Target, a DNA-binding PadR family transcriptional regulator from Actinomycetes: MGGGPRMTIPTRLVLEALVGASDRELYGVEIGELATLRSGTVHPILARLEGVGWLTSRWEEIDPQVEGRPPRRYYRLTAEGAVAARAALARAHRPAVAWLRPQVGET
Starting antibody Fv, heavy-chain then light-chain variable domain: VH: EVKLQQSGAELVKPGASVKLSCTASGFTLTRYNMHWVKQRPGQGLEWIGRIYPRAGYTKYDPKFQGKATITVDMYSNIAYLRLTSLTSEDTAVYYCGRGYPYLGIDLWGAGTTVTVSS VL: DIELTQSPSSVPVTLGESVSISCRSSTSSDSLALALALYWFLQRPGQSPQLLIYYASNRESGVSDRFSGSGSGTDFTLRISRVEAGDFGVYYCLQDTLIPFTFGSGTKLEIK

In silico complex, binder last:
Amino acid sequence: MGGGPRMTIPTRLVLEALVGASDRELYGVEIGELATLRSGTVHPILARLEGVGWLTSRWEEIDPQVEGRPPRRYYRLTAEGAVAARAALARAHRPAVAWLRPQVGET
Amino acid sequence: EVKLQQSGAELVKPGASVKLSCTASGFTLTRYNMHWVKQRPGQGLEWIGRIYPRAGYTKYDPKFQGKATITVDMYSNIAYLRLTSLTSEDTAVYYCGRGYPYLGIDLWGAGTTVTVSS
Amino acid sequence: DIELTQSPSSVPVTLGESVSISCRSSTSSDSLALALALYWFLQRPGQSPQLLIYYASNRESGVSDRFSGSGSGTDFTLRISRVEAGDFGVYYCLQDTLIPFTFGSGTKLEIK
Repeated sequence: MGGGPRMTIPTRLVLEALVGASDRELYGVEIGELATLRSGTVHPILARLEGVGWLTSRWEEIDPQVEGRPPRRYYRLTAEGAVAARAALARAHRPAVAWLRPQVGET
Repeated sequence: EVKLQQSGAELVKPGASVKLSCTASGFTLTRYNMHWVKQRPGQGLEWIGRIYPRAGYTKYDPKFQGKATITVDMYSNIAYLRLTSLTSEDTAVYYCGRGYPYLGIDLWGAGTTVTVSS
Repeated sequence: DIELTQSPSSVPVTLGESVSISCRSSTSSDSLALALALYWFLQRPGQSPQLLIYYASNRESGVSDRFSGSGSGTDFTLRISRVEAGDFGVYYCLQDTLIPFTFGSGTKLEIK
């Protein structure tokens, strides 16, 4: 496994959404909607992805009084993260263990 | 039975618009990018753009900004390419293609020929 | 934009021979990304393109093991062993790591 996050199903869904949105900035609610995951599942994944350098984030620059809401935290894949995420998703979809053919003993 | 079925050939006049369709059968568009690719007679392949249908996000080659618009109808499972202000340079075969956002284009339609003649 | 330059542009080949075709990217600043997201397609006469190789070296399901891809960085190669009649057509590389996605210039494989 190349030096990245564990490719759990929720992590794959988040990465797939980020790769599909590619160079767009998304905030946590948008990512959750695209990945069909709740906020409590999404945010720990985003933190881990940022921690390994696959994501970067910024806070929205707004006046909360004018907008009637707090600033959003926007995420985007780093250049390294876009490459690594796509490679990791491709491996998870078609794993290298295919070269080691499943044991076909008893069927 | 997994296939992309493209609409029929178009003969159009300069200055007109045309809308091409690409119907997915045997899968849904939800997790795929849908791409459009142009090939002029005797020439190579040019990527026009793609849509990520789940989010409705599009990206285009800058050469096609203002010329091409990619849309999708998720209910009917159809992707569209609209071309405007047609000139003879738009005479080409237009392919649709699908792929997961991380796997390029793994399935192609048969192409739609657009002929722009005065 | 990344330019992909294929060579040769055309190569005449006898059935049963082996051939290699090349795809090179335009800049080193993009080379690591291309190593992970480089694809090869065959377009047979009158047909739409068919995916052969993804991520430089992985064969698509159903593609003959006579096709193999290699390379990384800026230089990529498709090798075709024991060329058969169905292998003739135009070969294209594609990168889809940076927008706009770009196809190579094409290599026509034709009967000698």

Residues are numbered sequentially along each chain. No binding experiment stands behind what follows: the structures and the outcomes alike are computed.

The modelled site on the target combines helical residues (among them Glu16, Val19, Gly20, Leu34, Arg86, Ala90 and His93) with a loop holding Asp23, Arg24 and Leu26. In the starting design, heavy-chain CDR-H1 and CDR-H2 cover Glu16, Gly20, the loop and Leu34. CDR-H3 lies across Val19, Gly20, Arg86 and His93, and the light chain gathers mainly around Arg86. Each round below is compared with the reference, the best design at that point.

## Round 1: heavy-chain Asn33Tyr with light-chain Thr97Asn

In the starting design, heavy-chain Asn33 (CDR-H1) has no lasting contact with the target. Light-chain Thr97 (CDR-L3) only grazes target Val83 and Arg86.

The pair is predicted to strengthen binding and becomes the reference. Heavy-chain Tyr33 now lies against target Gly20, its side chain hydrogen-bonded to that residue's backbone, while light-chain Asn97 still only grazes Arg86. The pose shifts, and heavy-chain Arg50 gains a salt bridge with target Asp23. A larger, polar aromatic side chain filling an idle position is a likely reason, though the two mutations are not separated.

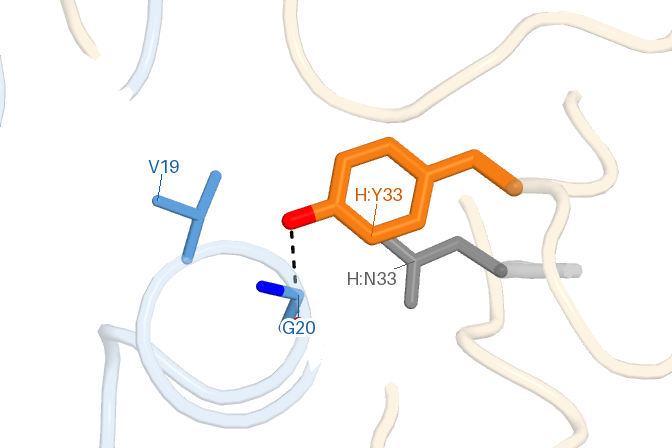
Heavy-chain Asn33Tyr beside target Val19 and Gly20, with the old side chain in gray, the new one in orange and the target's residues in blue. Throughout, dashed lines are the polar contacts of just the one model drawn; the discussion ignores those that don't recur across predictions.

## Round 2: heavy-chain Arg50Gly with heavy-chain Tyr57Thr

Both positions are in CDR-H2. In the reference, Arg50 holds its salt bridge with target Asp23; Tyr57 rests on target Ala21 and Arg24 and hydrogen-bonds to Glu30.

The double mutant is predicted to weaken binding by a large margin, so the reference stays. The model finds no reliable placement for it, leaving no new contacts to read. Glycine cannot supply the lost charge, nor threonine the lost ring, which may explain the drop; the shares of the two are unknown.

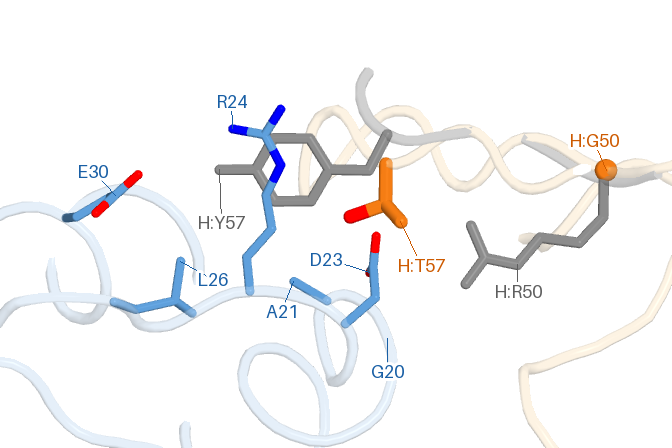
Heavy-chain Arg50Gly and Tyr57Thr, laid onto the earlier design's pose, near target Gly20, Ala21, Asp23, Arg24, Leu26 and Glu30.

## Round 3: heavy-chain Ala55Ile

Heavy-chain Ala55 (CDR-H2) lightly brushes target Leu34 in the reference. Its neighbor Arg54 already occupies that area.

Alone, this mutation is predicted to weaken binding greatly, and it is not carried forward. Ile55 does settle against Leu34, but the pose moves: heavy-chain Arg54 loses its own packing there, and Arg50 loses its salt bridge with target Asp23. The hydrophobic gain probably does not pay for those losses.

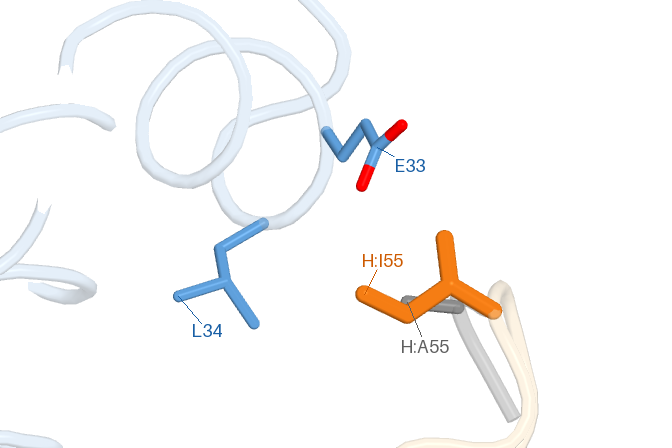
Heavy-chain Ala55Ile near target Glu33 and Leu34, with the old binder laid onto the new pose.

## Round 4: light-chain Ala33Leu

Light-chain Ala33 (CDR-L1) makes slight contact with target Val83, at the edge of the site.

Leucine here is predicted to weaken binding, and the reference is kept. The new side chain does pack against Val83, and heavy-chain Pro101 and Tyr102 pick up Val19 and Leu89. In the shifted pose, however, heavy-chain Tyr52, Arg54 and Tyr100 each lose a hydrogen bond to the target. Extra hydrophobic contact at the edge seems a poor exchange for those polar ones.

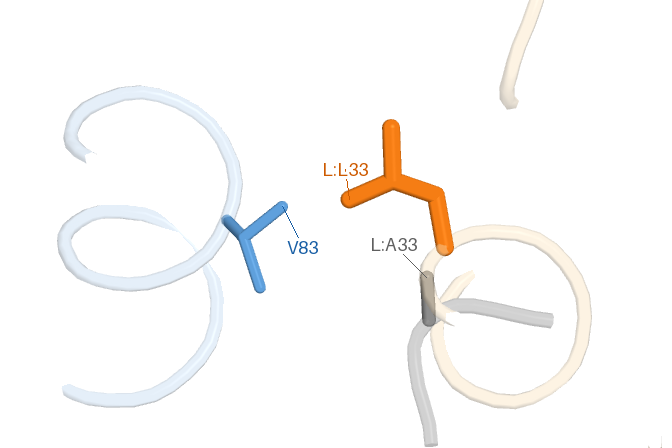
Light-chain Ala33Leu beside target Val83.

## Round 5: heavy-chain Tyr32Asn with heavy-chain Tyr57Pro

Tyr32 (CDR-H1) just reaches target His93. Tyr57 (CDR-H2) still covers target Ala21 and Arg24 and hydrogen-bonds to Glu30.

Binding is predicted to weaken sharply, and the reference is unchanged. Again the model offers no trustworthy pose. Proline has neither the ring nor the hydroxyl of Tyr57, a plausible cause, but Tyr32Asn may contribute too.

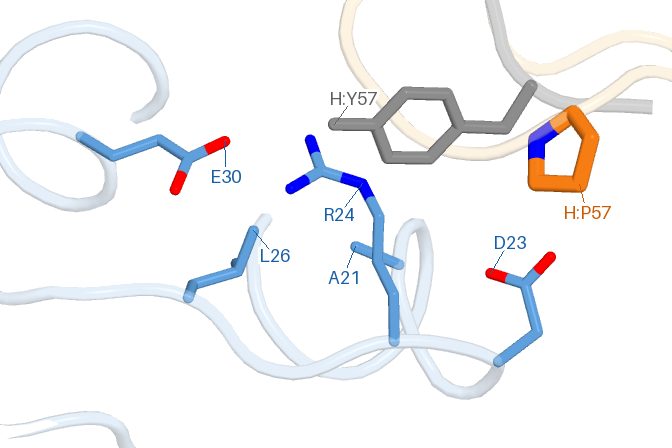
Heavy-chain Tyr57Pro near target Ala21, Asp23, Arg24, Leu26 and Glu30.

## Round 6: heavy-chain Arg54Pro with light-chain Asn97Thr

Heavy-chain Arg54 (CDR-H2) looks busy: a salt bridge with target Glu16, a side-chain hydrogen bond to the backbone of Leu34, and packing against Leu34. Light-chain Asn97 merely grazes target Arg86, and the mutation restores the starting residue.

This pair is predicted to strengthen binding and is the new reference. Pro54 only skims Leu34, and Thr97 touches Arg86 as faintly as Asn97 did. Elsewhere, heavy-chain Tyr33 gains a hydrogen bond to the backbone of Val19, while Pro101 packs against Val19 and makes a backbone hydrogen bond to Arg86. These gains may compensate for the lost arginine contacts, but the contact list does not settle the matter.

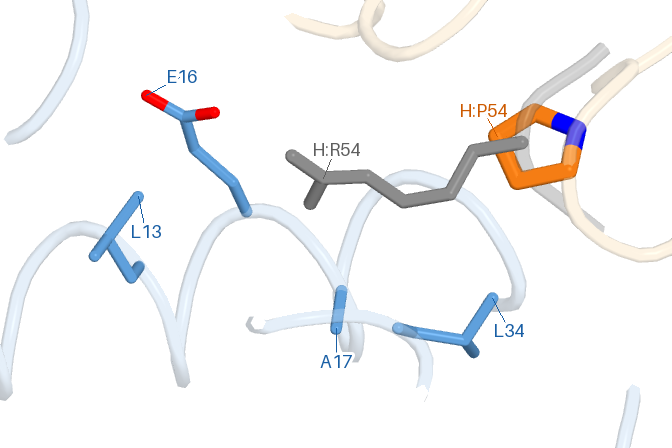
Heavy-chain Arg54Pro near target Leu13, Glu16, Ala17 and Leu34.

## Round 7: light-chain Tyr55Arg with light-chain Asp96Leu

Light-chain Tyr55 (CDR-L2) packs against target Ala90. Light-chain Asp96 (CDR-L3) grips target Arg86 with a salt bridge and a backbone hydrogen bond.

Together the mutations are predicted to weaken binding by a wide margin, and neither is kept. No dependable pose emerges. Electrostatics offer a likely reason: one mutation adds a positive charge near Arg86, and the other removes the negative charge that pairs with it.

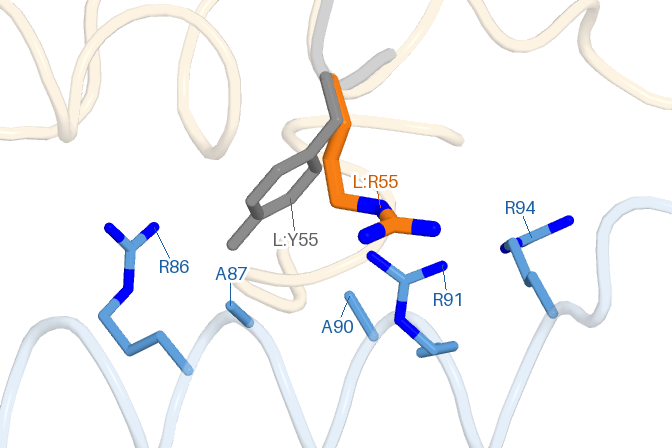
Light-chain Tyr55Arg, laid onto the earlier design's pose, near target Arg86, Ala87, Ala90, Arg91 and Arg94.

## Round 8: heavy-chain Tyr100Met with light-chain Leu34Ala

Heavy-chain Tyr100 (CDR-H3) lies against target His93. Light-chain Leu34 (CDR-L1) has only a marginal contact with target Val83.

The outcome is a large predicted weakening, and the reference holds. Met100 turns to target Glu16 instead, and Ala34 has no stable contact. Heavy-chain Lys59 gains a salt bridge with Asp23, yet Pro101 loses Gly20 and Tyr102 loses its packing on Glu16 and Arg86. Methionine lacks the aromatic ring that suits His93, which may matter, though the mutations came together.

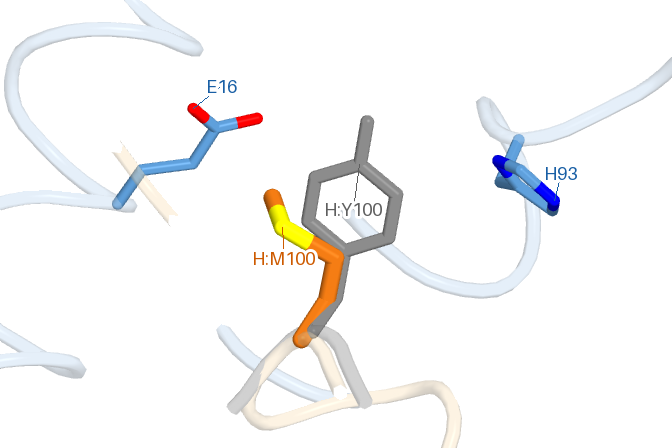
Heavy-chain Tyr100Met near target Glu16 and His93.

## Round 9: heavy-chain Tyr100Asn with heavy-chain Pro101Gly

These neighbors form part of CDR-H3. Tyr100 packs against target His93; Pro101 sits on Val19 and Gly20 and makes a backbone hydrogen bond to Arg86.

Binding is again predicted to weaken greatly, so the reference remains. Gly101 retains the backbone hydrogen bond but not the packing, and Asn100 makes only a faint contact with Val19. Light-chain Tyr54 and Tyr55 gain contacts on the Arg86 to His93 helix without rescuing the design. Lost nonpolar and aromatic surface is the probable cause, shared in unknown proportion.

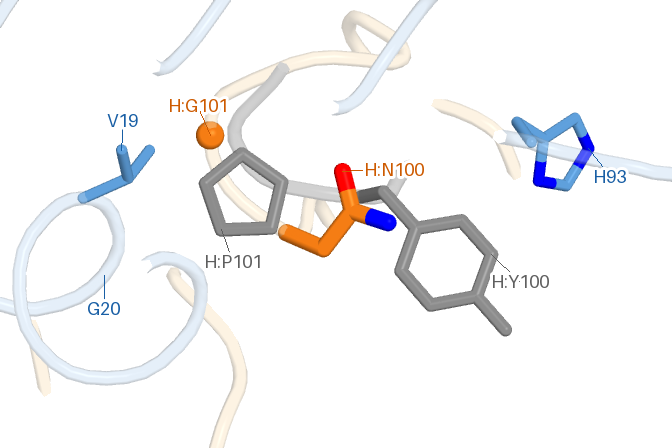
Heavy-chain Tyr100Asn and Pro101Gly near target Val19, Gly20 and His93.

## Round 10: light-chain Pro100Leu

Light-chain Pro100 (CDR-L3) makes no stable contact with the target.

The mutation is predicted to leave binding essentially unchanged, and the reference is retained. Leu100 does not reach the target either. Nearby, light-chain Leu98 gains packing on target Arg86, while heavy-chain Pro101 and light-chain Asp96 lose backbone hydrogen bonds to it. A position away from the interface would be expected to have little effect.

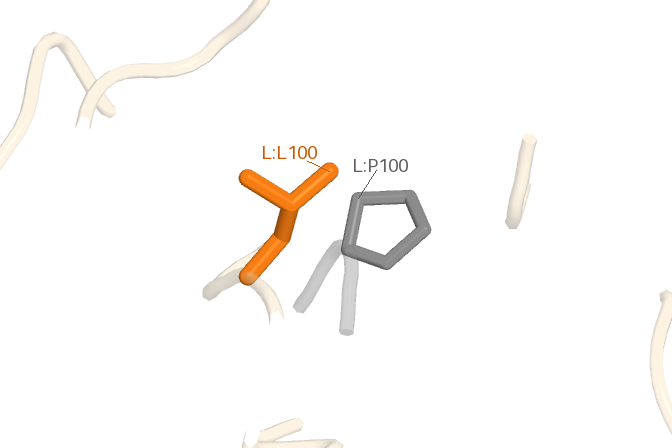
Light-chain Pro100Leu, with no target residue close enough to be drawn.

## Round 11: heavy-chain Tyr102Phe with light-chain Tyr55Phe

Heavy-chain Tyr102 (CDR-H3) hydrogen-bonds to target Glu16 and packs against Glu16, Arg86, Leu89 and Ala90. Light-chain Tyr55 (CDR-L2) rests on Ala90. Each mutation removes just a hydroxyl.

Even so, the pair is predicted to weaken binding severely and is dropped. Light-chain Phe55 covers Arg86, Ala87 and Ala90, but heavy-chain Phe102 now touches only Glu16 and Gly20, and Pro101 loses Val19, Gly20 and its hydrogen bond to Arg86. Without its hydroxyl, residue 102 cannot hydrogen-bond to Glu16 through its side chain, a likely contributor.

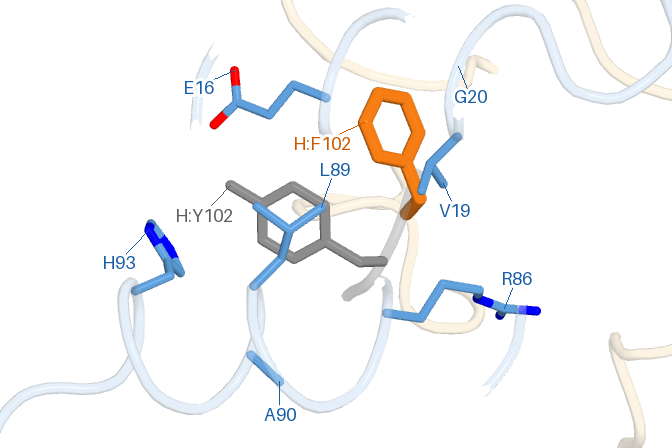
Heavy-chain Tyr102Phe near target Glu16, Val19, Gly20, Arg86, Leu89, Ala90 and His93.

## Round 12: heavy-chain Ala55Ile

The mutation of round 3 returns, now with proline rather than arginine at heavy-chain position 54 and threonine at light-chain position 97. Ala55 (CDR-H2) still makes only slight contact with target Leu34.

This time it is predicted to strengthen binding, and it becomes the reference. Ile55 packs against target Ala21, Arg24 and Leu34 and adds a backbone hydrogen bond to Arg24. Heavy-chain Pro54 also settles on Leu34, Arg50 hydrogen-bonds to Ser22, and Tyr57 to Asp23. The larger hydrophobic side chain now appears to add contact without displacing its neighbors, so its value depends on context.

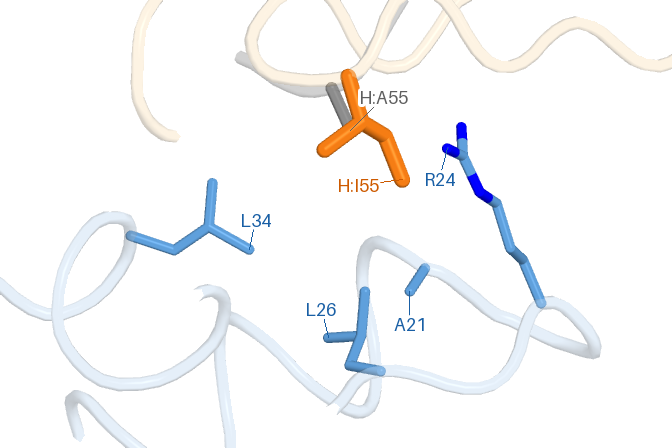
Heavy-chain Ala55Ile near target Ala21, Arg24, Leu26 and Leu34.

## Round 13: heavy-chain Ile55Val with heavy-chain Tyr57Glu

Both residues belong to CDR-H2. Ile55 has the contacts just described, and Tyr57 packs against target Asp23 and Arg24 while hydrogen-bonding to Asp23.

The combination is predicted to weaken binding, leaving the reference in place. Val55 keeps Arg24 and Leu34 but loses Ala21 and the backbone hydrogen bond. Glu57 hydrogen-bonds to the backbone of Ser22 and Asp23, yet its negative charge sits close to that of Asp23. This repulsion and the smaller hydrophobic side chain are both plausible causes.

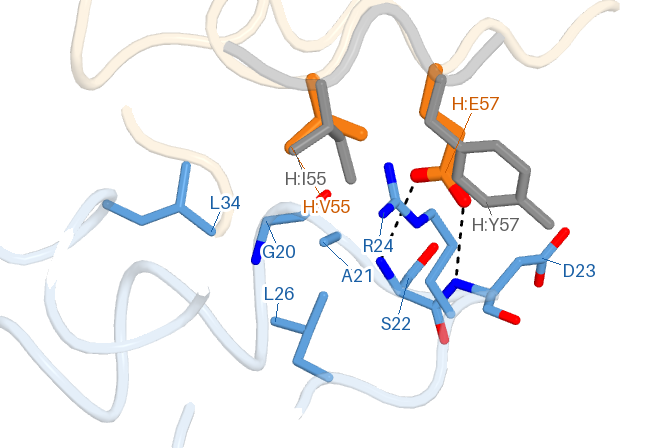
Heavy-chain Ile55Val and Tyr57Glu near target Gly20, Ala21, Ser22, Asp23, Arg24, Leu26 and Leu34.

## Round 14: heavy-chain Tyr102Val with light-chain Leu36Phe

Heavy-chain Tyr102 (CDR-H3) keeps its hydrogen bond to target Glu16 and its broad packing. Light-chain Leu36 (CDR-L1) has no lasting contact.

A large weakening of binding is predicted, and the reference survives. Val102 retains only Arg86 and Leu89. Light-chain Phe36 gains packing on Ala87 and a backbone hydrogen bond to Arg86, and heavy-chain Tyr100 takes up Glu16, but these do not compensate. Valine has neither ring nor hydroxyl, a probable factor.

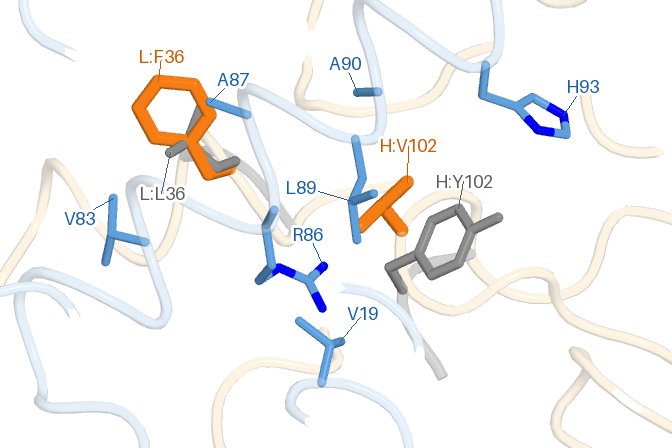
Heavy-chain Tyr102Val and light-chain Leu36Phe near target Val19, Val83, Arg86, Ala87, Leu89, Ala90 and His93.

## Round 15: heavy-chain Tyr52Ile

Heavy-chain Tyr52 (CDR-H2) packs against target Gly20 and Ala21.

Tested alone, isoleucine is predicted to weaken binding drastically, and the reference stays. The model gives no pose firm enough to interpret. Because isoleucine is also hydrophobic, the loss points to the tyrosine's aromatic ring or hydroxyl, rather than greasiness alone.

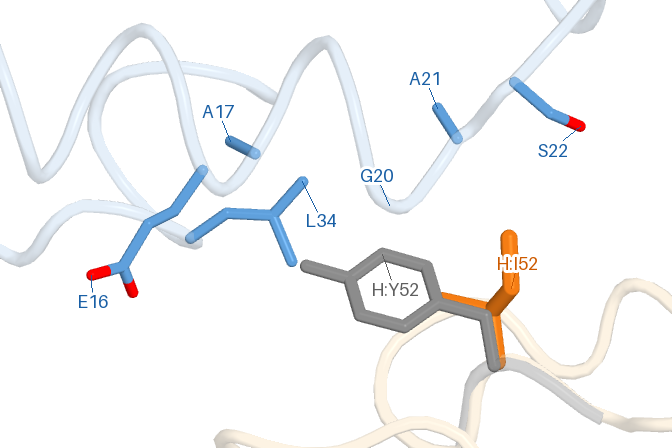
Heavy-chain Tyr52Ile, laid onto the earlier design's pose, near target Glu16, Ala17, Gly20, Ala21, Ser22 and Leu34.

## Round 16: light-chain Tyr55Arg with light-chain Arg59Glu

Both positions are in CDR-L2. Tyr55 now packs against target Arg86, Ala87 and Ala90; Arg59 has no lasting contact.

The pair is predicted to weaken binding, and the reference is not replaced. Arg55 only skims Ala87 and Ala90, and Glu59 contacts nothing. The pose shifts, costing heavy-chain Tyr33, Arg50 and Tyr52 contacts at Gly20, Ser22 and Ala21. An arginine near target Arg86 brings like charges together, a reasonable explanation.

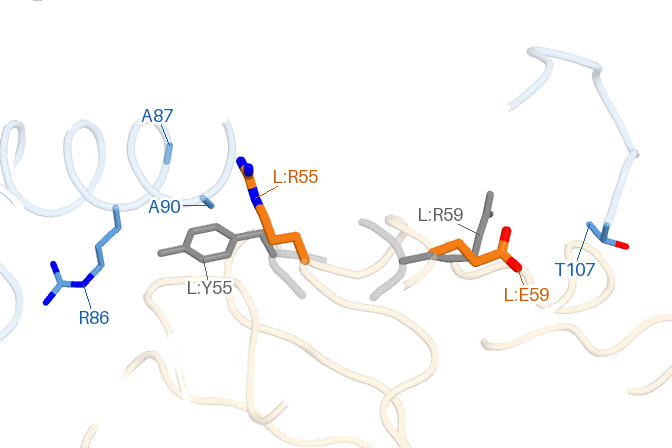
Light-chain Tyr55Arg and Arg59Glu near target Arg86, Ala87, Ala90 and Thr107.

## The final design

The design from round 12 is the overall best, with binding predicted to be far stronger than at the start. It carries three net mutations, all heavy-chain: Asn33Tyr, Arg54Pro and Ala55Ile.

Final antibody Fv: VH: EVKLQQSGAELVKPGASVKLSCTASGFTLTRYYMHWVKQRPGQGLEWIGRIYPPIGYTKYDPKFQGKATITVDMYSNIAYLRLTSLTSEDTAVYYCGRGYPYLGIDLWGAGTTVTVSS VL: DIELTQSPSSVPVTLGESVSISCRSSTSSDSLALALALYWFLQRPGQSPQLLIYYASNRESGVSDRFSGSGSGTDFTLRISRVEAGDFGVYYCLQDTLIPFTFGSGTKLEIK

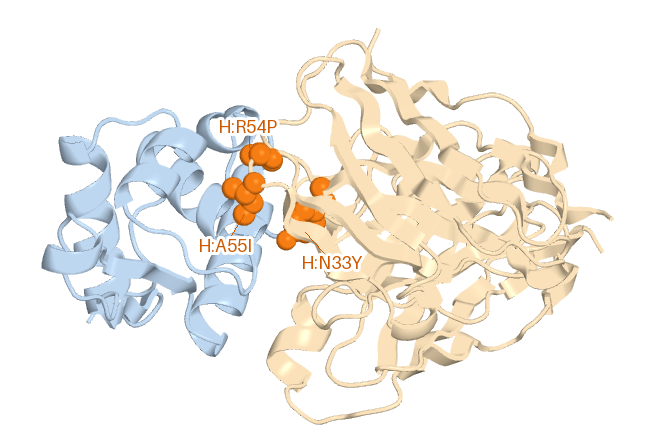
The whole final complex, with the target in pale blue, the binder in pale orange and the side chains that differ from the start as orange spheres.

## What this target wants from a binder

The predictions favor a heavy chain that covers the Gly20 to Arg24 stretch closely. Tyrosine at heavy-chain 52 has the clearest support, since replacing it alone is very damaging. Tyrosine at 33 and 57 also looks favorable, as does arginine at 50, though those positions were only changed in pairs. At 55, isoleucine helps beside Pro54 but hurt in the earlier design with Arg54, so the two are best considered together.

In CDR-H3, the predictions favor an aromatic residue at 100 for His93, proline at 101 for Val19 and Gly20, and tyrosine at 102, with both ring and hydroxyl, for Glu16 and the Arg86 to Ala90 helix. Paired mutations leave their separate weights uncertain.

On the light chain, an aromatic residue at 55 and a negative charge at 96 suit the area around Arg86. What to avoid is added positive charge near Arg86, negative charge near Asp23, and bulk at the Val83 edge that shifts the pose.